Designing a minibinder against a TACK group Holliday junction resolvase

This site on the Holliday junction resolvase from the TACK group of archaea posed a problem of mixed chemistry. Nonpolar side chains on its strands lay beside the aromatic rings of a helix, with a glutamate among them and more charged residues around the rim. A binder had to cover the greasy surface while accommodating polar groups that would otherwise be satisfied by water.

The target sequence was: MSRGYVRGRYAEERLVAKLLTAGWIACRTPMSGGAAQVDVEAIKPSERRLALIEVKSTLKSSITIPVDSLEKMRARFESWYKHMMRDDWRVEYVLAVLWRVKGGRGFWTLKDIRGYVEQAKPLTARRDDKEWTWRP

The starting design, a minibinder of 72 residues, was: MTKREIRVALALARRRGIRFPAENVALIEELLGEPEPTPTDEEIERFRRRYGEDAAFRALMEFIAREDAARR

Structure prediction before any mutation:
């Protein structure tokens, strides 16, 4: 009997809807033999941007993203996009966290994590960060 | 990949739940040119068998990037 699968999809589906309103073509990344290496993929043609997005949903006040997850994001770009990427398009790596609250509305933070992905450094995201570093 | 195949990719992408803002649909239709009949179920299945389920998003991205560059 399956369990827990639906919770992860809700956060990803909510993020996709948010990106749509900001002008992105977006989807949840299909699973393929364990090859799903990011949670959401999106392009914004008007700005020539590709975003590869890790999605987290939590009741905690912080979350740590291990290097393995960042390496998978980079591998997704290199395996699926790098050879077709035009020179004037850019890849962006994003951590999207839905900070849930009991009995209330959660909120999103979106962080540009290209530096962490490229340097393979783990990161900790905190709920009380007040700035958005990635603009959709 | 032909422009007909890109229309089939768009139909497959929508069936897969890929969301498209109206302005992006308009851009894709402008790049494709003259309207064509809606892709059939058989065309979509043939595309899926030939290129795989993952190919729709990549094909659309590549088409948009290529045609945007050509129009500059």
């Amino acid at each position: 009997m399956s369990r827990g699968y639906v919770r992860g999809r809700y956060a990803e589906e909510r993020l996709v809807a948010k990106l749509l309103t900001a002008g992105w073509i977006a989807c949840r990344t299909p699973m393929s033999g364990g090859a799903a290496q990011v949670d959401v993929e999106a392009i914004k043609p008007s700005e020539r941007r590709l975003a590869l997005i890790e999605v987290k949903s939590t009741l905690k006040s912080s979350i740590t993203i291990p290097v393995d997850s960042l390496e998978k994001m980079r591998a997704r770009f290199e395996s699926w996009y790098k050879h077709m990427m035009r020179d004037d398009w850019r890849v962006e790596y994003v951590l999207a966290v839905l900070w849930r609250v009991k009995g209330g509305r959660g909120f999103w933070t979106l962080k540009d994590i290209r530096g962490y992905v490229e340097q393979a450094k783990p990161l900790t995201a905190r709920r009380d960060d007040k700035e958005w570093t990635w603009r959709p | 990949m032909t422009k007909r195949e890109i229309r089939v990719a768009l139909a497959l992408a929508r069936r897969r739940g890929i969301r498209f803002p109206a302005e992006n649909v308009a851009l894709i239709e402008e790049l494709l040119g003259e309207p064509e009949p809606t892709p059939t179920d058989e065309e979509i299945e043939r595309f899926r068998r030939r290129y795989g389920e993952d190919a729709a998003f990549r094909a659309l991205m590549e088409f948009i990037a290529r045609e945007d560059a050509a129009r500059r």

All structures and changes in binding described here were computed, and none was measured in a laboratory. Each candidate carried one swap in the binder and was compared with the running best, initially the starting design.

The first candidate, R58E, reversed a charge on the binder's fourth helix. The arginine had rested against target W80 and Y81 and hydrogen bonded to the backbone of W80. Predicted binding was weaker. The variant could not be placed reliably on the target, so its contacts were unknown, but glutamate could not have donated that hydrogen bond and may have been repelled by target E41.

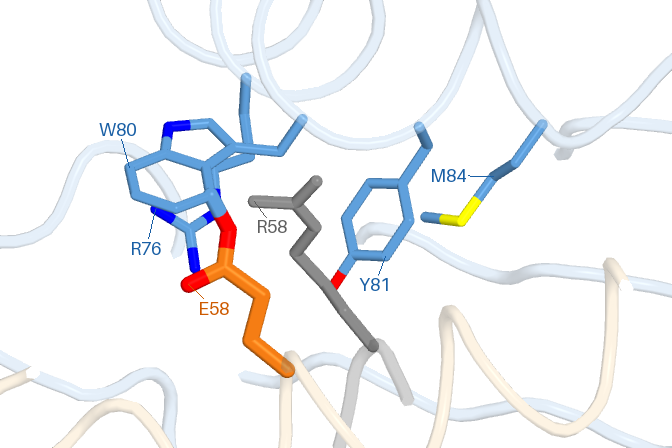
The R58E swap with target R76, W80, Y81 and M84, showing the old side chain in gray, the new one in orange and the target's residues in blue. Throughout, dashed lines are the polar contacts of just the one model drawn; the text goes by what most predictions agree on, which may be fewer bonds.

F20Y added a hydroxyl to a binder loop phenylalanine that lay against target I25. Predicted affinity fell, and the starting design remained the running best. No dependable bound arrangement emerged. One possible explanation was that the hydroxyl entered nonpolar surroundings, giving up water without finding a new partner.

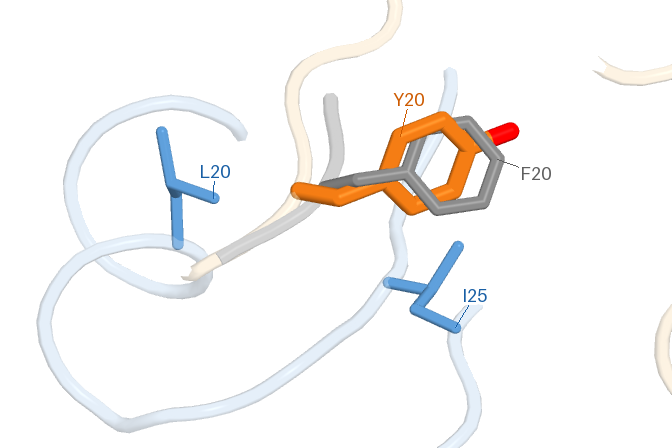
The F20Y swap with target L20 and I25.

I64V removed one carbon from a side chain on the fourth helix that touched target P45 and W89. The result was lower predicted affinity, again with the binder's placement uncertain. Since valine kept the branched, nonpolar character of isoleucine, its shorter reach was the likeliest cause.

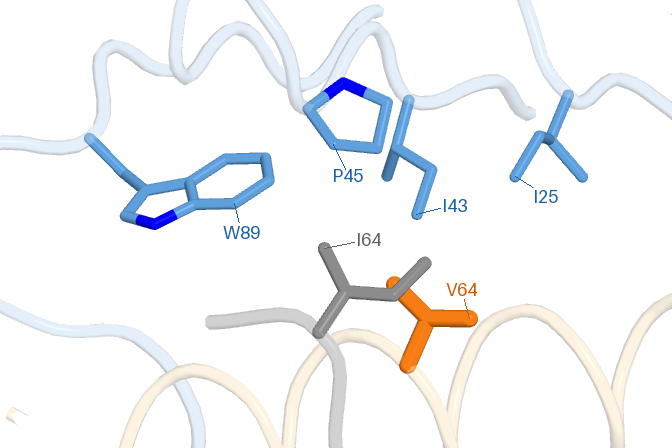
The I64V swap with target I25, I43, P45 and W89.

F57Q exchanged an aromatic ring on the fourth helix for a flexible, polar amide. The ring had occupied the middle of the site, among target I25, C27, E41, A42, I43 and Y81. Predicted binding was far stronger, and this candidate became the running best. The glutamine only grazed target I25, A26 and C27, but the whole binder shifted. Binder R58 gained a salt bridge with target E41 and a contact with C27, and binder F20 reached target L20. In exchange, binder I18, R19 and P21 lost their packing against target C27, L20 and W24, respectively.

In the new arrangement, binder M61 occupied the patch that the ring had left. The gain therefore probably owed less to glutamine's own contacts than to the removal of a bulky group, which let the helix settle differently and supply E41 with a positive partner.

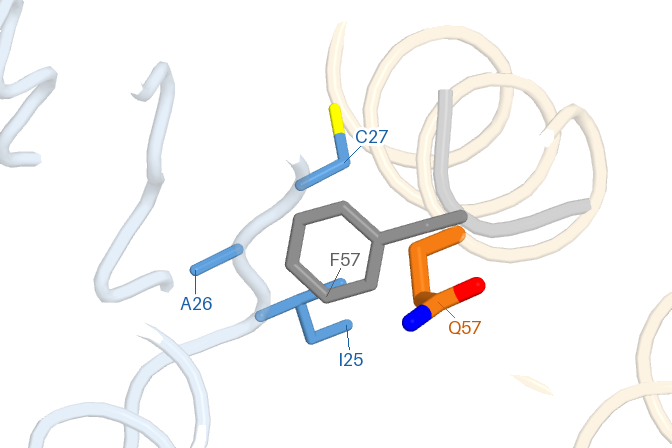
The F57Q swap with target I25, A26 and C27, with the old binder laid onto the new pose.

With Q57 carried forward, R19P placed proline in the binder loop, where arginine had only brushed target L20. Predicted affinity was lower. The proline did pack against L20, but binder F20 and P21 both lost their contacts with that leucine. Its ring may have restricted the backbone enough to pull those neighbors out of position.

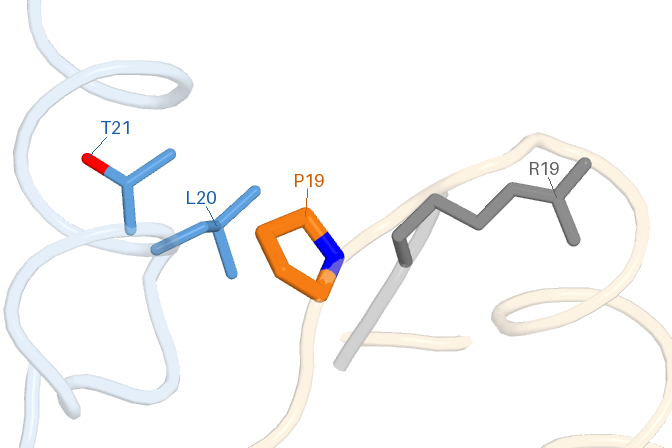
The R19P swap with target L20 and T21.

On the fourth helix, E62V replaced a glutamate that hydrogen bonded to target W80 and leaned on M84. Predicted affinity fell sharply. Valine kept the M84 contact but had no side-chain group to accept a hydrogen bond. Although binder Q57 settled against target C27, binder R58 lost both C27 and its salt bridge with E41, and binder M61 lost target A26. The bond to W80 may have helped to position the helix, and valine's poor fit to helical backbones could have added to the cost.

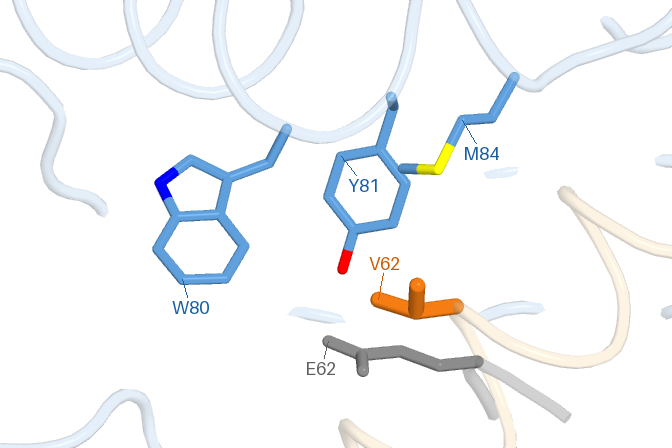
The E62V swap with target W80, Y81 and M84.

D68A removed a carboxylate near the end of the same helix. The aspartate had formed a salt bridge with target R48 and a hydrogen bond to W89, while lying near the like charge of target D88. This candidate had much weaker predicted binding and yielded no trustworthy complex. In this version of the binder, the two polar links apparently mattered more than any repulsion from D88, perhaps because they secured the end of the helix.

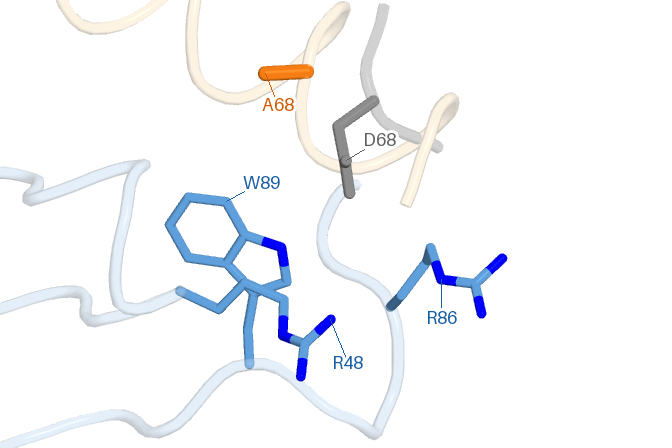
The D68A swap with target R48, R86 and W89.

M61K put a positive charge at the center of the interface, where the binder's methionine nestled among target I25, A26, C27, E41, A42, I43 and Y81. Predicted affinity was far lower. Lysine formed a salt bridge with E41 and a hydrogen bond to Y81 and stayed against A42 and I43, but it no longer covered I25, A26 or C27. Binder R58 lost its own bridge to E41 and moved away from target R76, while binder E23 gained a hydrogen bond to target S46. The new salt bridge thus only replaced an existing one, probably at the price of burying a charge and giving up nonpolar packing.

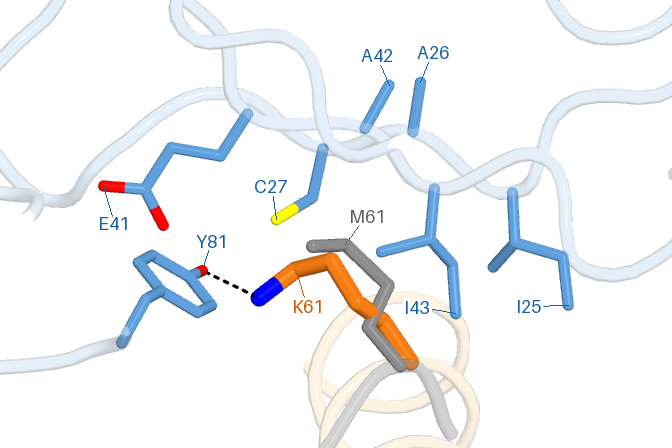
The M61K swap with target I25, A26, C27, E41, A42, I43 and Y81.

In the binder loop, I18T substituted a smaller, more polar side chain for an isoleucine that touched target L20. Predicted binding was essentially unchanged, and the swap was not kept. Threonine still reached L20, which suggested that its methyl group sufficed there. Elsewhere, binder E23 gained the hydrogen bond to target S46 and binder P21 lost its contact with target L20.

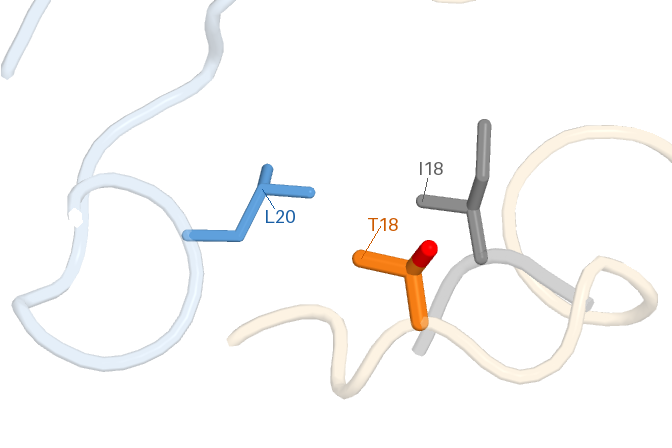
The I18T swap with target L20.

A65L enlarged a small side chain on the fourth helix that sat against target M84 and M85. Predicted affinity rose, and L65 joined Q57 in the running best. Leucine kept M84 and extended to target I43, Y81 and W89, apparently filling a nonpolar hollow that alanine had left open. Binder M61 lost target A26, and the bond between binder E23 and target S46 appeared again. Because that bond had also accompanied swaps that brought no gain, the added packing was the more convincing explanation.

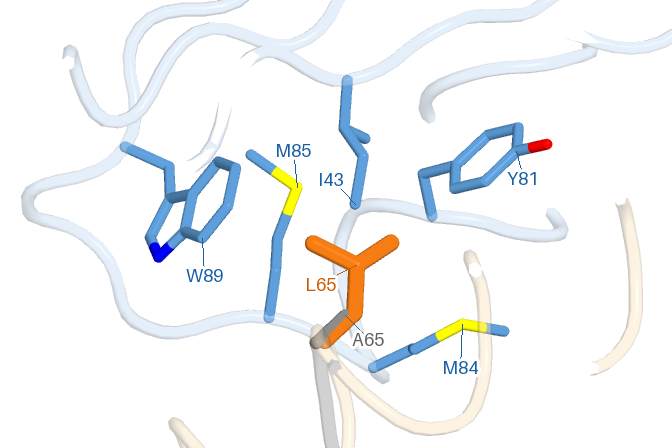
The A65L swap with target I43, Y81, M84, M85 and W89.

R19P was then tried on this new running best, in which the arginine still made only glancing contact with target L20. Once more, predicted binding was weaker. This time proline scarcely reached L20 and no other contacts changed, so the contacts did not explain the result. A constraint on the loop's shape, or the loss of its backbone amide hydrogen, would have fitted both proline candidates.

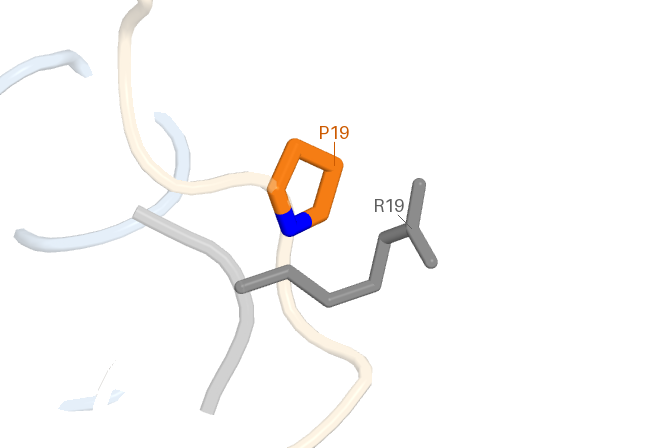
The R19P swap, with no target residue close enough to be drawn.

D68L made the binder's aspartate nonpolar. That residue still paired with target R48, hydrogen bonded to W89 and sat close to D88. Predicted affinity held about level, so aspartate stayed. Leucine lay against W89, and this packing, with relief from the nearby negative charge, may have offset the lost polar links. Binder L65 might also have made those links less necessary.

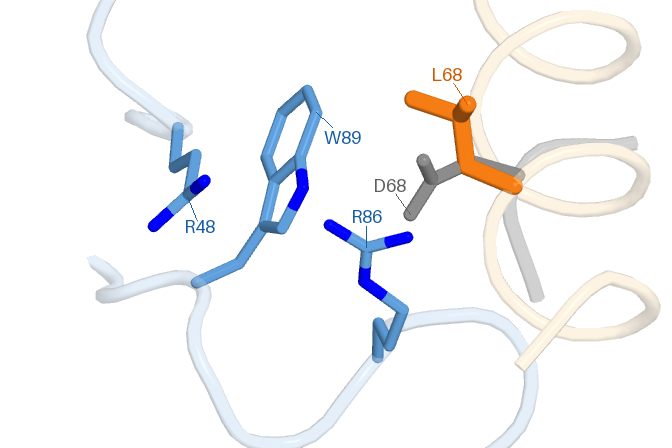
The D68L swap with target R48, R86 and W89.

One position along the helix, A69G removed a methyl group that touched target M85. Predicted affinity fell. Glycine made only a faint contact with target R86. Binder D68 lost its salt bridge with target R48 and drew away from D88, while binder R72 gained a contact with R48 and a salt bridge with D88. The missing methyl and glycine's tendency to loosen helices were both plausible causes.

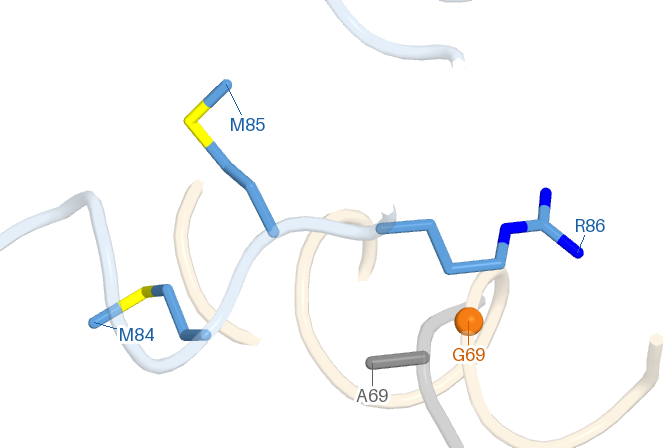
The A69G swap with target M84, M85 and R86.

P21A replaced a binder loop proline that rested on target G23. Predicted binding was stronger, and the swap was carried into the running best. Alanine hardly touched G23, and binder R58 lost a hydrogen bond to the backbone of target R28, so the contacts offered no clear reason for the gain. Freeing the backbone from the proline ring may have let the loop sit with less strain.

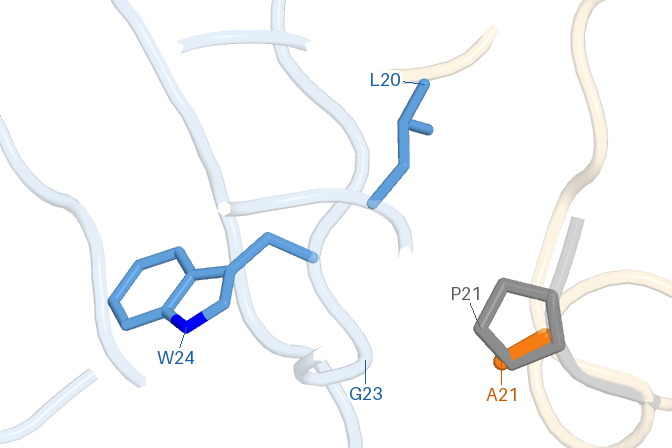
The P21A swap with target L20, G23 and W24.

R58I put a branched, nonpolar side chain in place of the binder's arginine, which by now touched target C27, formed a salt bridge with E41 and hydrogen bonded to Y81, close to the positive charge of R76. There was little change in predicted affinity, and arginine was retained. Isoleucine packed against target C27, P30 and E41, while binder M61 lost target Y81. Nonpolar contact and reduced repulsion from R76 probably made up for the missing polar bonds.

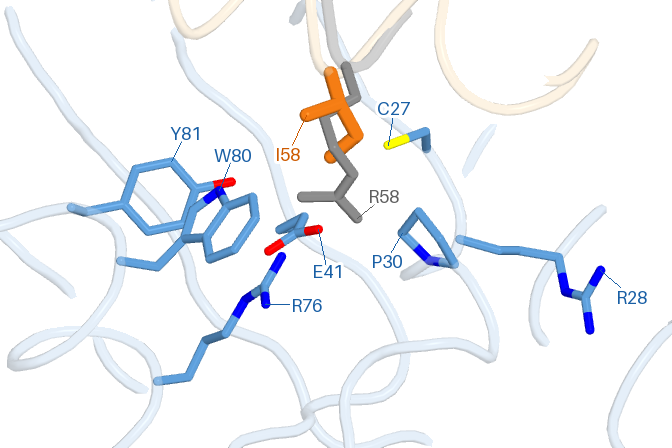
The R58I swap with target C27, R28, P30, E41, R76, W80 and Y81.

D68A was tried again, now in a binder carrying L65 and A21. Here the aspartate bridged to target R48 and R86, lay near D88, and both touched and hydrogen bonded to W89. Predicted binding stayed about the same, leaving the running best as it was. Alanine sat against W89 and its backbone hydrogen bonded to R86, while binder R58 regained its bond to the backbone of target R28. The contrast with the earlier large loss suggested that L65 now held this end of the helix, although A21 had also been added in between and could have contributed.

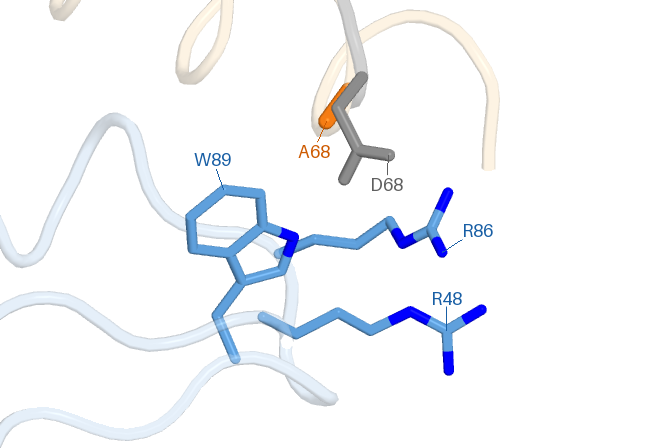
The D68A swap with target R48, R86 and W89.

The best design overall combined F57Q, A65L and P21A, and had far higher predicted affinity than the start, with a confidently modelled interface. Its sequence was: MTKREIRVALALARRRGIRFAAENVALIEELLGEPEPTPTDEEIERFRRRYGEDAAQRALMEFILREDAARR

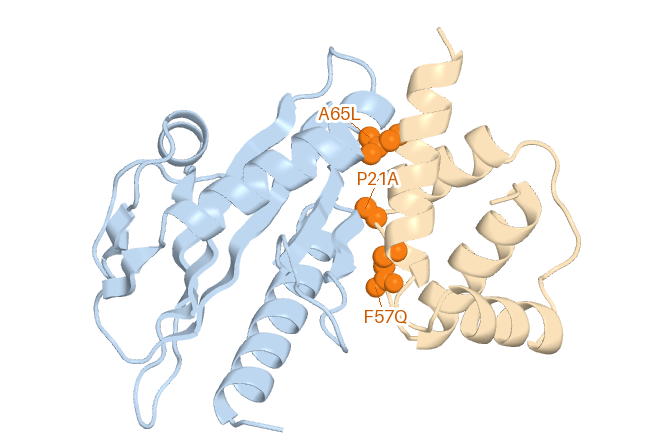
The whole final complex, with the target in pale blue, the binder in pale orange and the side chains that differ from the start as orange spheres.

Taken together, the predictions favored a helix presenting nonpolar side chains to the middle of the site. Binder M61 covered the target's strands around I25, A42 and I43, binder I64 met target I43 and P45, and binder L65 filled the space beside target Y81, M84 and W89. Glutamine was much preferred to phenylalanine at binder position 57, apparently because it left the central patch to M61. Around this core, the predictions favored glutamate at 62, bonded to target W80. Binder position 58 accepted arginine or isoleucine, and position 68 tolerated leucine or alanine in designs that already had L65.

The binder's loop and second helix supplied the rest, with F20 against target L20 and I25, N24 bonded to the backbone of target G23, and E23 bonded to target S46. Isoleucine and threonine served about equally at binder position 18, and alanine was favored over proline at 21. The swaps to avoid, on these predictions, were lysine at 61, valine at 62, proline at 19, glycine at 69, and alanine at 68 in a binder lacking L65 and A21. Glutamate at 58, tyrosine at 20 and valine at 64 were also disfavored, though they were tested only before the binder shifted on the target.